# Side-chain changes in a nanobody against an archaeal MoaD family protein

A methionine just ahead of the target's C-terminal tail lay amid the site, flanked by hydrophobic side chains from neighbouring strands and loops. The target was a MoaD family protein from Archaea, and the binder was a nanobody, numbered here sequentially. All structures and changes in binding were predicted by computation, and none was measured.

Target sequence: MTSIVFRTFGNISAITKQNQMSMEFEGCTAEDFLNKLIEEFGEDMKKILFPGGSLSDLIFILINGRNIEGLEGLETKIKDGDTVSVLPMTAGG

Starting nanobody: DVQLVESGGGLVQPGGSLRLSCAASESLYISHFMAWYRQGPGEQRELVAVINVEGLIAYADSVKGRFTISRDNAKNMVYLLMSNLRPEDTAVYYCNRIDPAPWGQGTQVTVSS

Backbone model:
Amino acid sequence: MTSIVFRTFGNISAITKQNQMSMEFEGCTAEDFLNKLIEEFGEDMKKILFPGGSLSDLIFILINGRNIEGLEGLETKIKDGDTVSVLPMTAGG
Amino acid sequence: DVQLVESGGGLVQPGGSLRLSCAASESLYISHFMAWYRQGPGEQRELVAVINVEGLIAYADSVKGRFTISRDNAKNMVYLLMSNLRPEDTAVYYCNRIDPAPWGQGTQVTVSS
Repeated sequence: MTSIVFRTFGNISAITKQNQMSMEFEGCTAEDFLNKLIEEFGEDMKKILFPGGSLSDLIFILINGRNIEGLEGLETKIKDGDTVSVLPMTAGG
Repeated sequence: DVQLVESGGGLVQPGGSLRLSCAASESLYISHFMAWYRQGPGEQRELVAVINVEGLIAYADSVKGRFTISRDNAKNMVYLLMSNLRPEDTAVYYCNRIDPAPWGQGTQVTVSS
């Protein structure tokens, strides 16, 4: 079990009803965490994260502020006590 | 190293507007996320808005629709336009990379009637 702080933004916060929450999940990768989110929050979360069956190009996942695309992507390891942010970004302001 | 200088804060009445500026040194801005944070009295520093080099944006729910983040990559500047300000927006505002460098001094925003 990996224990982390999950920070939410935008339409993800609308699903979780919180902007921050503690979470535990089995496994140790960013992919394992995303699977836990879908298990916990269901189809609405899945549609935001994986609208076409793969991770949306507009979803950015940060571990302690570091974008996983600059690390090992979905295989990036998450450790106990990490802060994980899921940013559903949009074009223009 | 990135050096960040925040400016543009001040005292404003509720419903007012301010534009914050962040000057960043000329290093490593391509493909990096830039962000605004704030820290209210007795509170932890919280993420307010994020912008990447391509102009994709995210906001905290508490400021969505009222704040606008933007960047000028040629000038190494990031901005936060704050509209319809509320007393709960009172904080020291900081800019940083999303993968943080040392914090600047910040700029105080005070919203009071």

Initially, the binder's F33, V50, L56 and A58 surrounded that methionine, M89, while its I98 and D99 reached target L62 and R66. Each step changed the best design so far and was compared with it.

## Step 1. N52W + I57L

Against the target, the N52W + I57L variant was predicted to perform on par with the starting design, which was retained. In CDR2, N52 had only grazed target M89, while I57 had hydrogen-bonded to target T90, backbone to backbone, and lain against G92 and G93. The variant's placement was uncertain, leaving its contacts unknown.

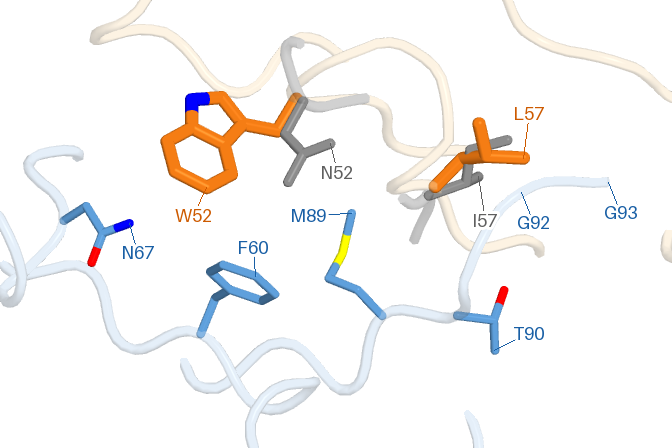
N52W + I57L near target F60, M89 and T90, with old side chains gray, new ones orange and target residues blue. Throughout, dashed lines are the polar contacts of just the one model drawn; the text follows the consensus of the predictions, so the two can differ.

## Step 2. L56M + I98P

For the L56M + I98P variant, the computed strength of binding shrank. L56 in CDR2 had nestled among target L58, M89, T90 and A91, and I98 in CDR3 had touched target L62. No reliable pose emerged. Methionine's flexibility or proline's backbone constraint could have been responsible.

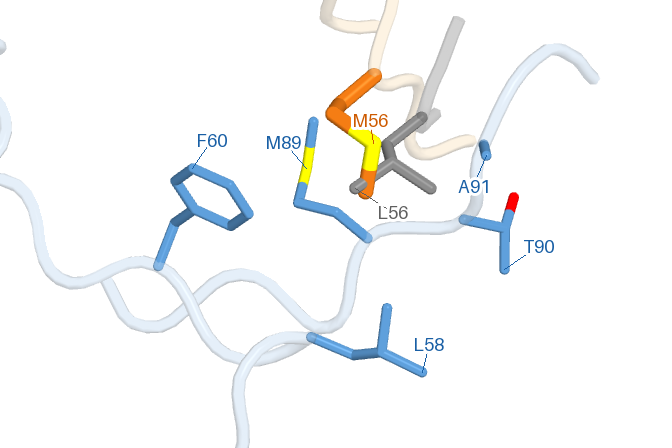
L56M near target L58, F60 and M89.

## Step 3. L56I + D99L

Carrying L56I + D99L, the binder formed a weaker predicted interaction than the starting design. Its pose was unresolved, but leucine could not have kept the salt bridge from D99 to target R66, and isoleucine may have fitted differently beside target M89.

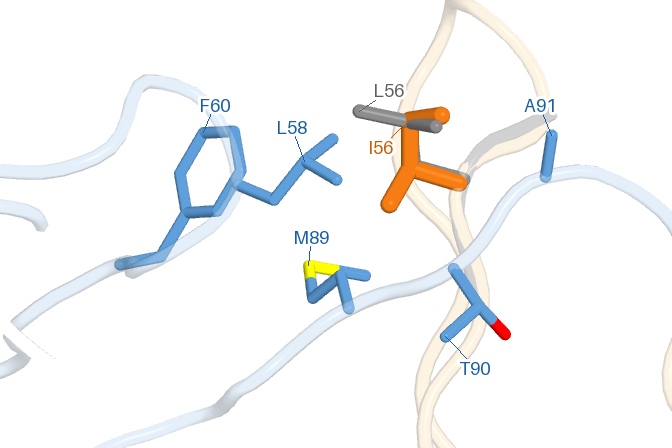
L56I laid onto the earlier pose, near target L58, M89 and A91.

## Step 4. F33I + I98Y

Adding F33I + I98Y was expected to make binding much tighter, and both changes were carried forward. In CDR1, I33 kept the contact with target F60 but lost M89. Y98 reached beyond target L62 to R7, S85 and L87 and hydrogen-bonded to S85, suggesting that a hydroxyl-bearing ring suited these partly polar strands. The pose also shifted, bringing the binder's V50 and A58 against target F9 and its N52 against F60. Neither change was tested alone.

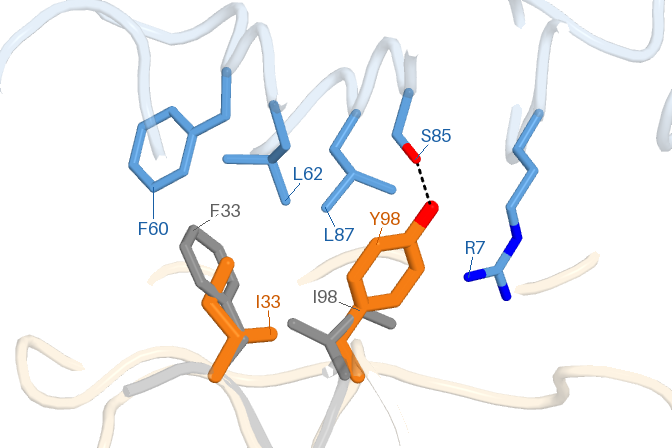
F33I + I98Y near target R7, F60, L62, S85 and L87, with the old binder laid onto the new pose.

## Step 5. A58L

Against the target, the A58L variant was predicted to perform far worse than the best design so far. A58 in CDR2 had rested on target F9, and the variant could not be placed reliably. The larger side chain may have been hard to accommodate in this version of the binder.

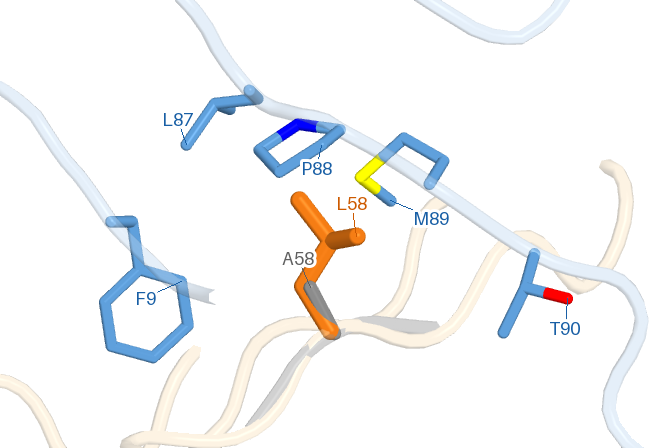
A58L laid onto the earlier pose, near target F9, L87 and M89.

## Step 6. L56V + Y98F

For the L56V + Y98F variant, predicted binding strength fell sharply, and the pose was unclear. Valine shortened a side chain that had reached target L58, F60, M89 and A91, while phenylalanine lacked the hydroxyl for bonding to target S85. Either loss could have mattered.

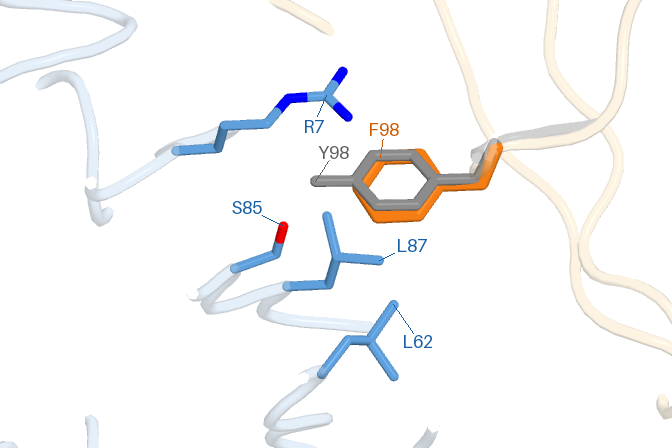
Y98F laid onto the earlier pose, near target R7, L62, S85 and L87.

## Step 7. N52F + A58W

Carrying N52F + A58W, the binder formed a much weaker modelled interaction than the best design so far. Small side chains had met target F60 and F9, respectively. The bulky rings may have crowded these spots, although no dependable pose showed this.

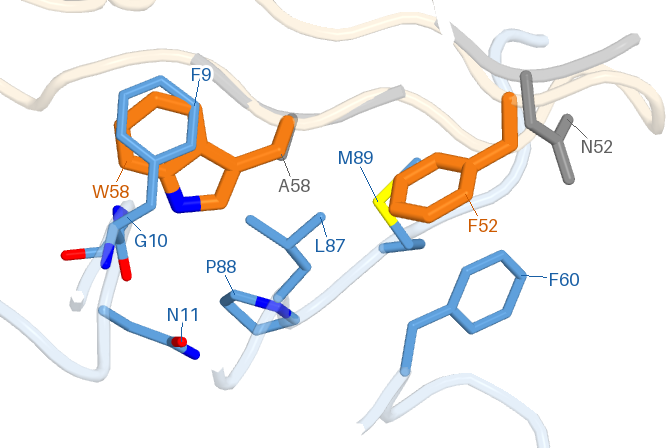
N52F + A58W laid onto the earlier pose, near target F9, F60 and M89.

## Step 8. L56N + A58L

Adding L56N + A58L was expected to weaken binding. The binder's new L58 extended beyond target F9 to L87, P88 and M89. N56, however, touched only target M89 and T90, giving up L58, F60 and A91, as might be expected of a polar group on a hydrophobic patch. The binder's V50 and N52 also lost target F9 and F60, respectively.

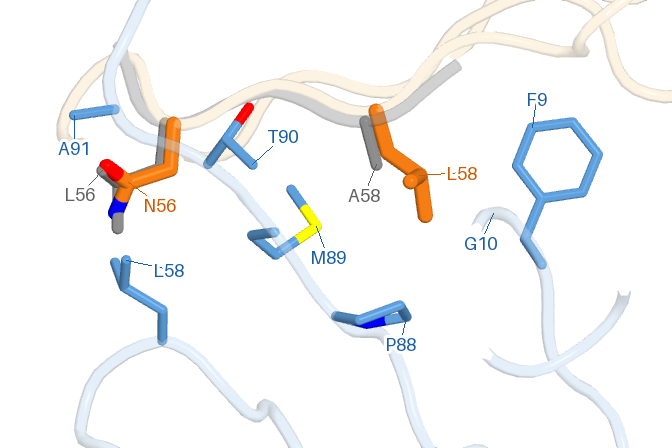
L56N + A58L near target F9, L58, P88 and M89.

## Step 9. I33L + I57A

Against the target, the I33L + I57A variant was predicted to perform worse than the best design so far. L33 left target F60 and merely brushed L62, L87 and M89. A57 kept the backbone pairing with target T90, adding a further hydrogen bond, but no longer reached G92. The binder's D99 also left target G65. Looser packing probably outweighed the added bond.

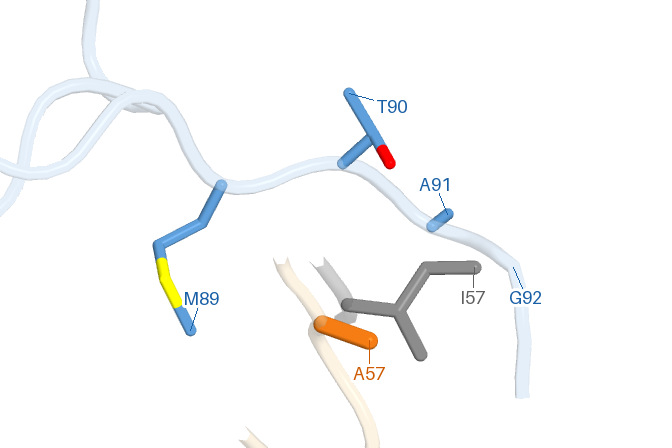
I57A near target T90, A91 and G92.

## Step 10. I33F + I57V

For the I33F + I57V variant, the computed strength of binding grew, and both changes were kept. The restored F33 spanned target F60, L62, L87 and M89, where isoleucine had met only F60. V57 held the backbone pairing and the contact with target G92 and gained a hydrogen bond to T90, while the binder's N52 left F60. The broad ring plausibly covered the patch better, though its share of the gain was not isolated.

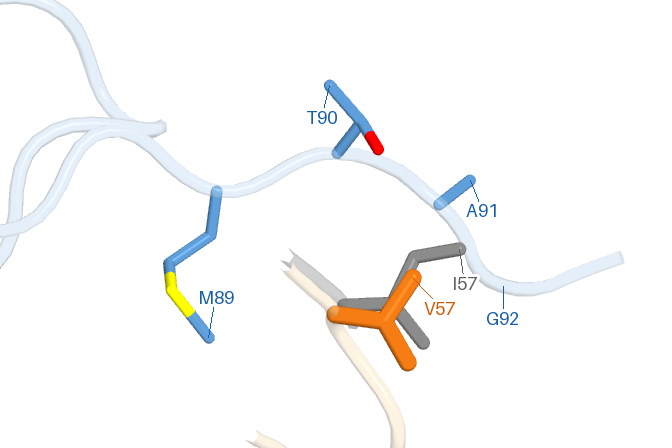
I57V near target M89, T90 and G92.

## Step 11. L56I + Y98T

Carrying L56I + Y98T, the binder formed a far weaker predicted interaction than the best design so far and had no trustworthy pose. Y98 had covered target R7, L62, S85 and L87, its backbone bonding to R7. Threonine was probably too short for that span, and isoleucine may have disturbed the fit of L56 around target M89.

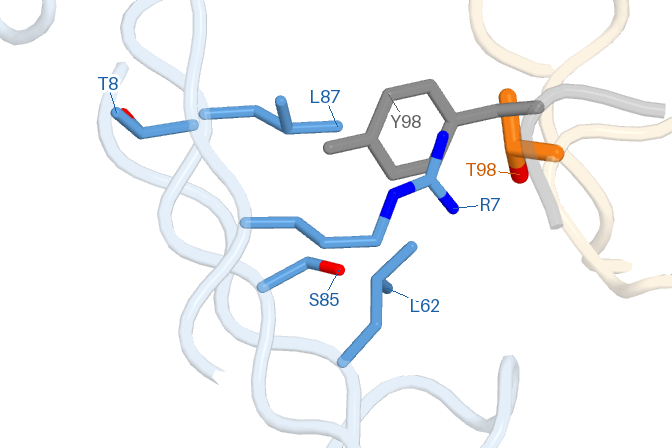
Y98T laid onto the earlier pose, near target R7, L62, S85 and L87.

## Step 12. Y98H

Adding Y98H alone was expected to make binding much weaker. The pose was uncertain, but histidine's smaller, more polar ring probably covered target L62 and L87 less well than tyrosine had.

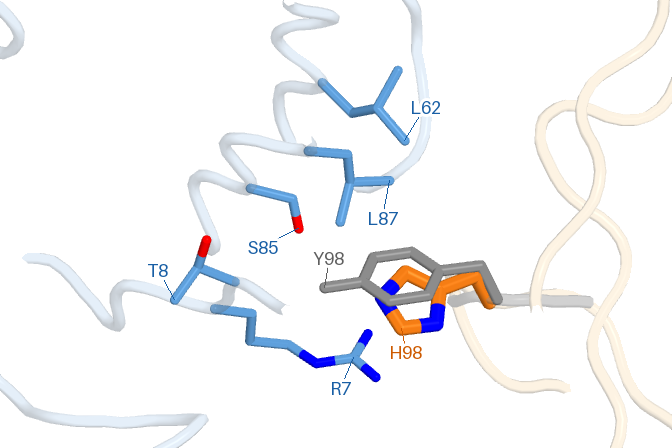
Y98H laid onto the earlier pose, near target L62, S85 and L87.

## Step 13. A58L

Against the target, the A58L variant was now predicted to perform better than the best design so far, and it was adopted. Leucine added target L87, P88 and M89 to alanine's contact with F9. The binder's Y98 gained F9 as its V50 and A60 lost it. The binder differed from that in step 5 only by F33 and V57, so the value of this hydrophobic bulk apparently depended on its surroundings.

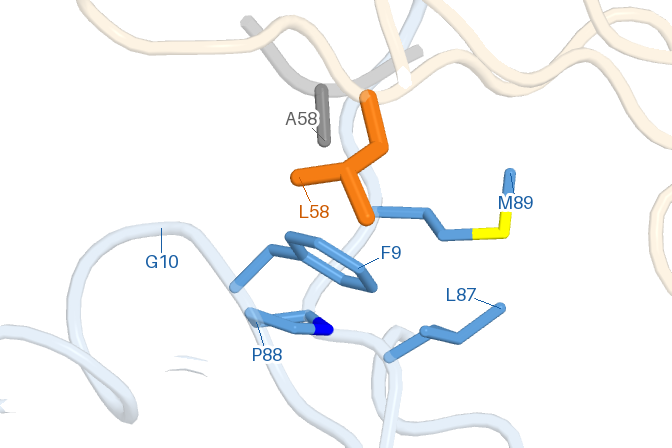
A58L near target F9, L87, P88 and M89.

## Step 14. V50R + L58K

For the V50R + L58K variant, predicted binding strength dropped steeply, with no clear pose. In CDR2, V50 had touched target M89, and the binder's L58 had covered F9, L87, P88 and M89. Burying positive charges against this nonpolar surface was probably costly.

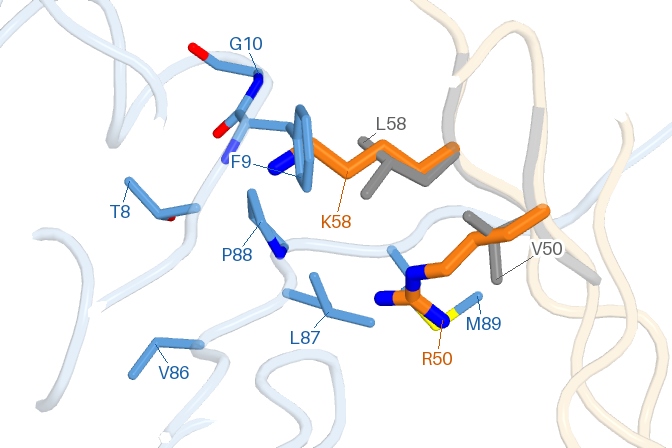
V50R + L58K laid onto the earlier pose, near target F9, L87 and M89.

## Step 15. F33L + V50I + V57M

Carrying F33L + V50I + V57M, the binder formed a much weaker computed interaction than the best design so far. The changes removed the ring over target F60 and L62 and added bulk beside M89 and G92. With the pose unresolved, their effects could not be separated.

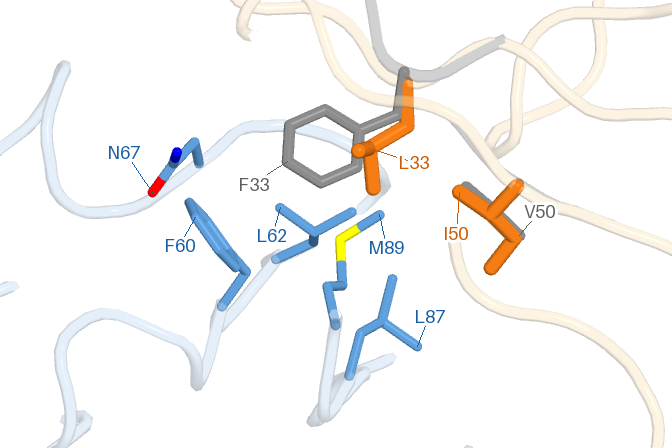
F33L + V50I laid onto the earlier pose, near target F60, L62 and M89.

## Step 16. G55Y + V57A + Y98Q

Adding G55Y + V57A + Y98Q was expected to weaken binding greatly. In CDR2, G55 had skimmed target G92 and V57 had rested on it, while Y98 had met target F9, L62, S85 and L87. Losing that ring or the glycine's flexibility may have hurt, but the variant's placement was unreliable.

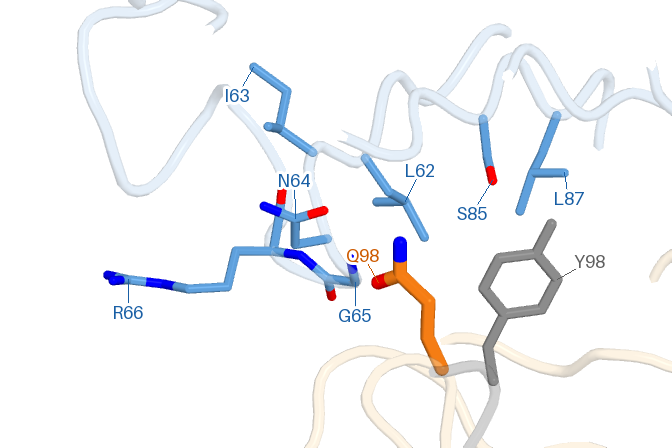
Y98Q laid onto the earlier pose, near target L62, S85 and L87.

## Step 17. A101N

Against the target, the A101N variant was predicted to perform far worse than the best design so far. Neither residue at this CDR3 position made lasting contact with the target, so contacts did not explain the loss.

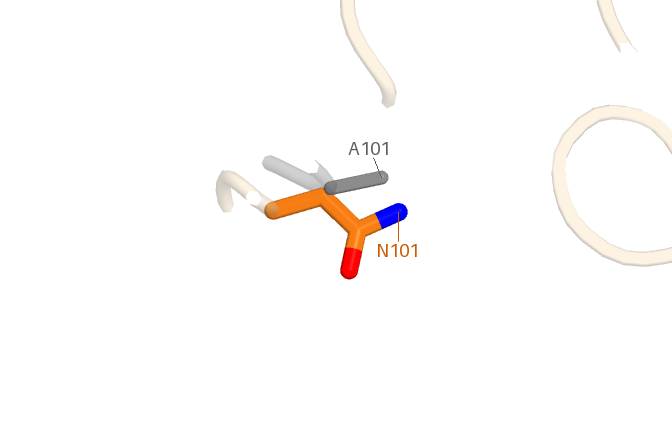
A101N, with no target residue close enough to be drawn.

## Step 18. V57M

For the V57M variant, the computed strength of binding shrank markedly. Methionine kept valine's hydrogen bonds to target T90 and its contact with G92, leaving the result unexplained by contacts. A long, flexible side chain may have supported the backbone pairing less well.

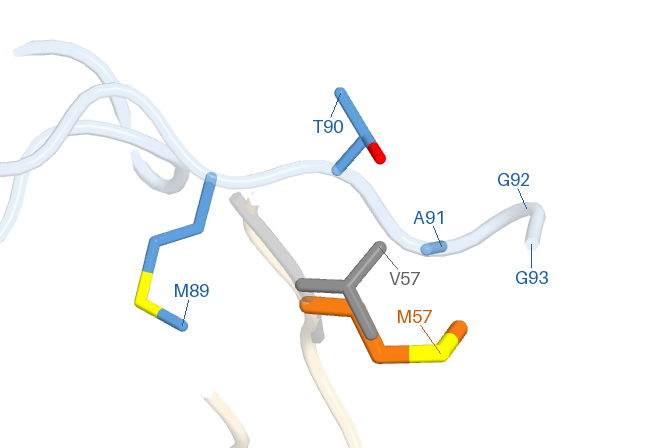
V57M near target T90, G92 and G93.

## Step 19. H32N + V53P + P100G

Carrying H32N + V53P + P100G, the binder formed a stronger predicted interaction than the best design so far, and all were kept. These positions, one in each CDR, made no lasting target contact before or after. Elsewhere, the binder's F33 gained target N67, and its D99 left G65 and formed a salt bridge with R7. Altered loop shapes may have been responsible, but no single change could be credited.

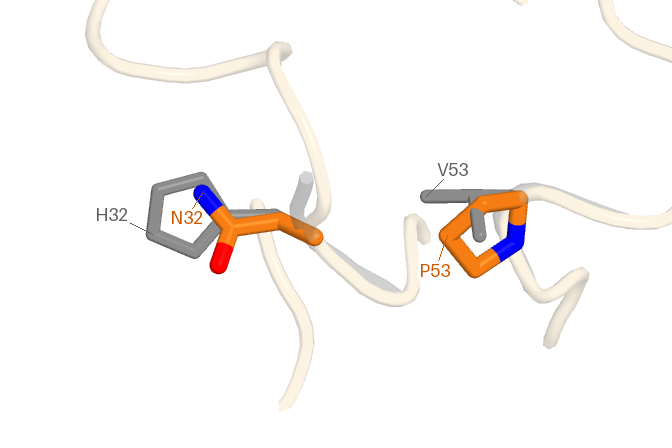
H32N + V53P, with no target residue close enough to be drawn.

## The final design and what the target favored

The best design overall carried H32N + V53P + I57V + A58L + I98Y + P100G. It was predicted to bind far better than the start, with a confidently modelled interface.

Final nanobody: DVQLVESGGGLVQPGGSLRLSCAASESLYISNFMAWYRQGPGEQRELVAVINPEGLVLYADSVKGRFTISRDNAKNMVYLLMSNLRPEDTAVYYCNRYDGAPWGQGTQVTVSS

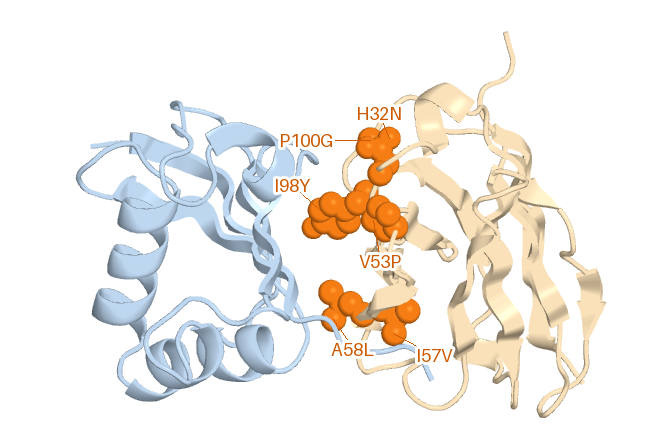
The final complex, with the target pale blue, the binder pale orange and side chains that differ from the start as orange spheres.

The predictions favored hydrophobic cover around target M89, F60, L87 and F9, supplied by the binder's aromatic F33 and aliphatic L47, V50, L56 and L58. Leucine at binder position 58 helped only once F33 and V57 were present. At the edges, they favored a compact, branched V57 pairing its backbone with target T90, a Y98 spanning target L62 and L87 while bonding to S85, and an acidic D99 within reach of a target arginine.

Designs fared worse in the predictions whenever L56 or Y98 was replaced, although most such changes came with others. The results also argued against charges at binder positions 50 and 58, paired bulky rings at 52 and 58, methionine at 57 and asparagine at 101, even though that last position lay outside the interface.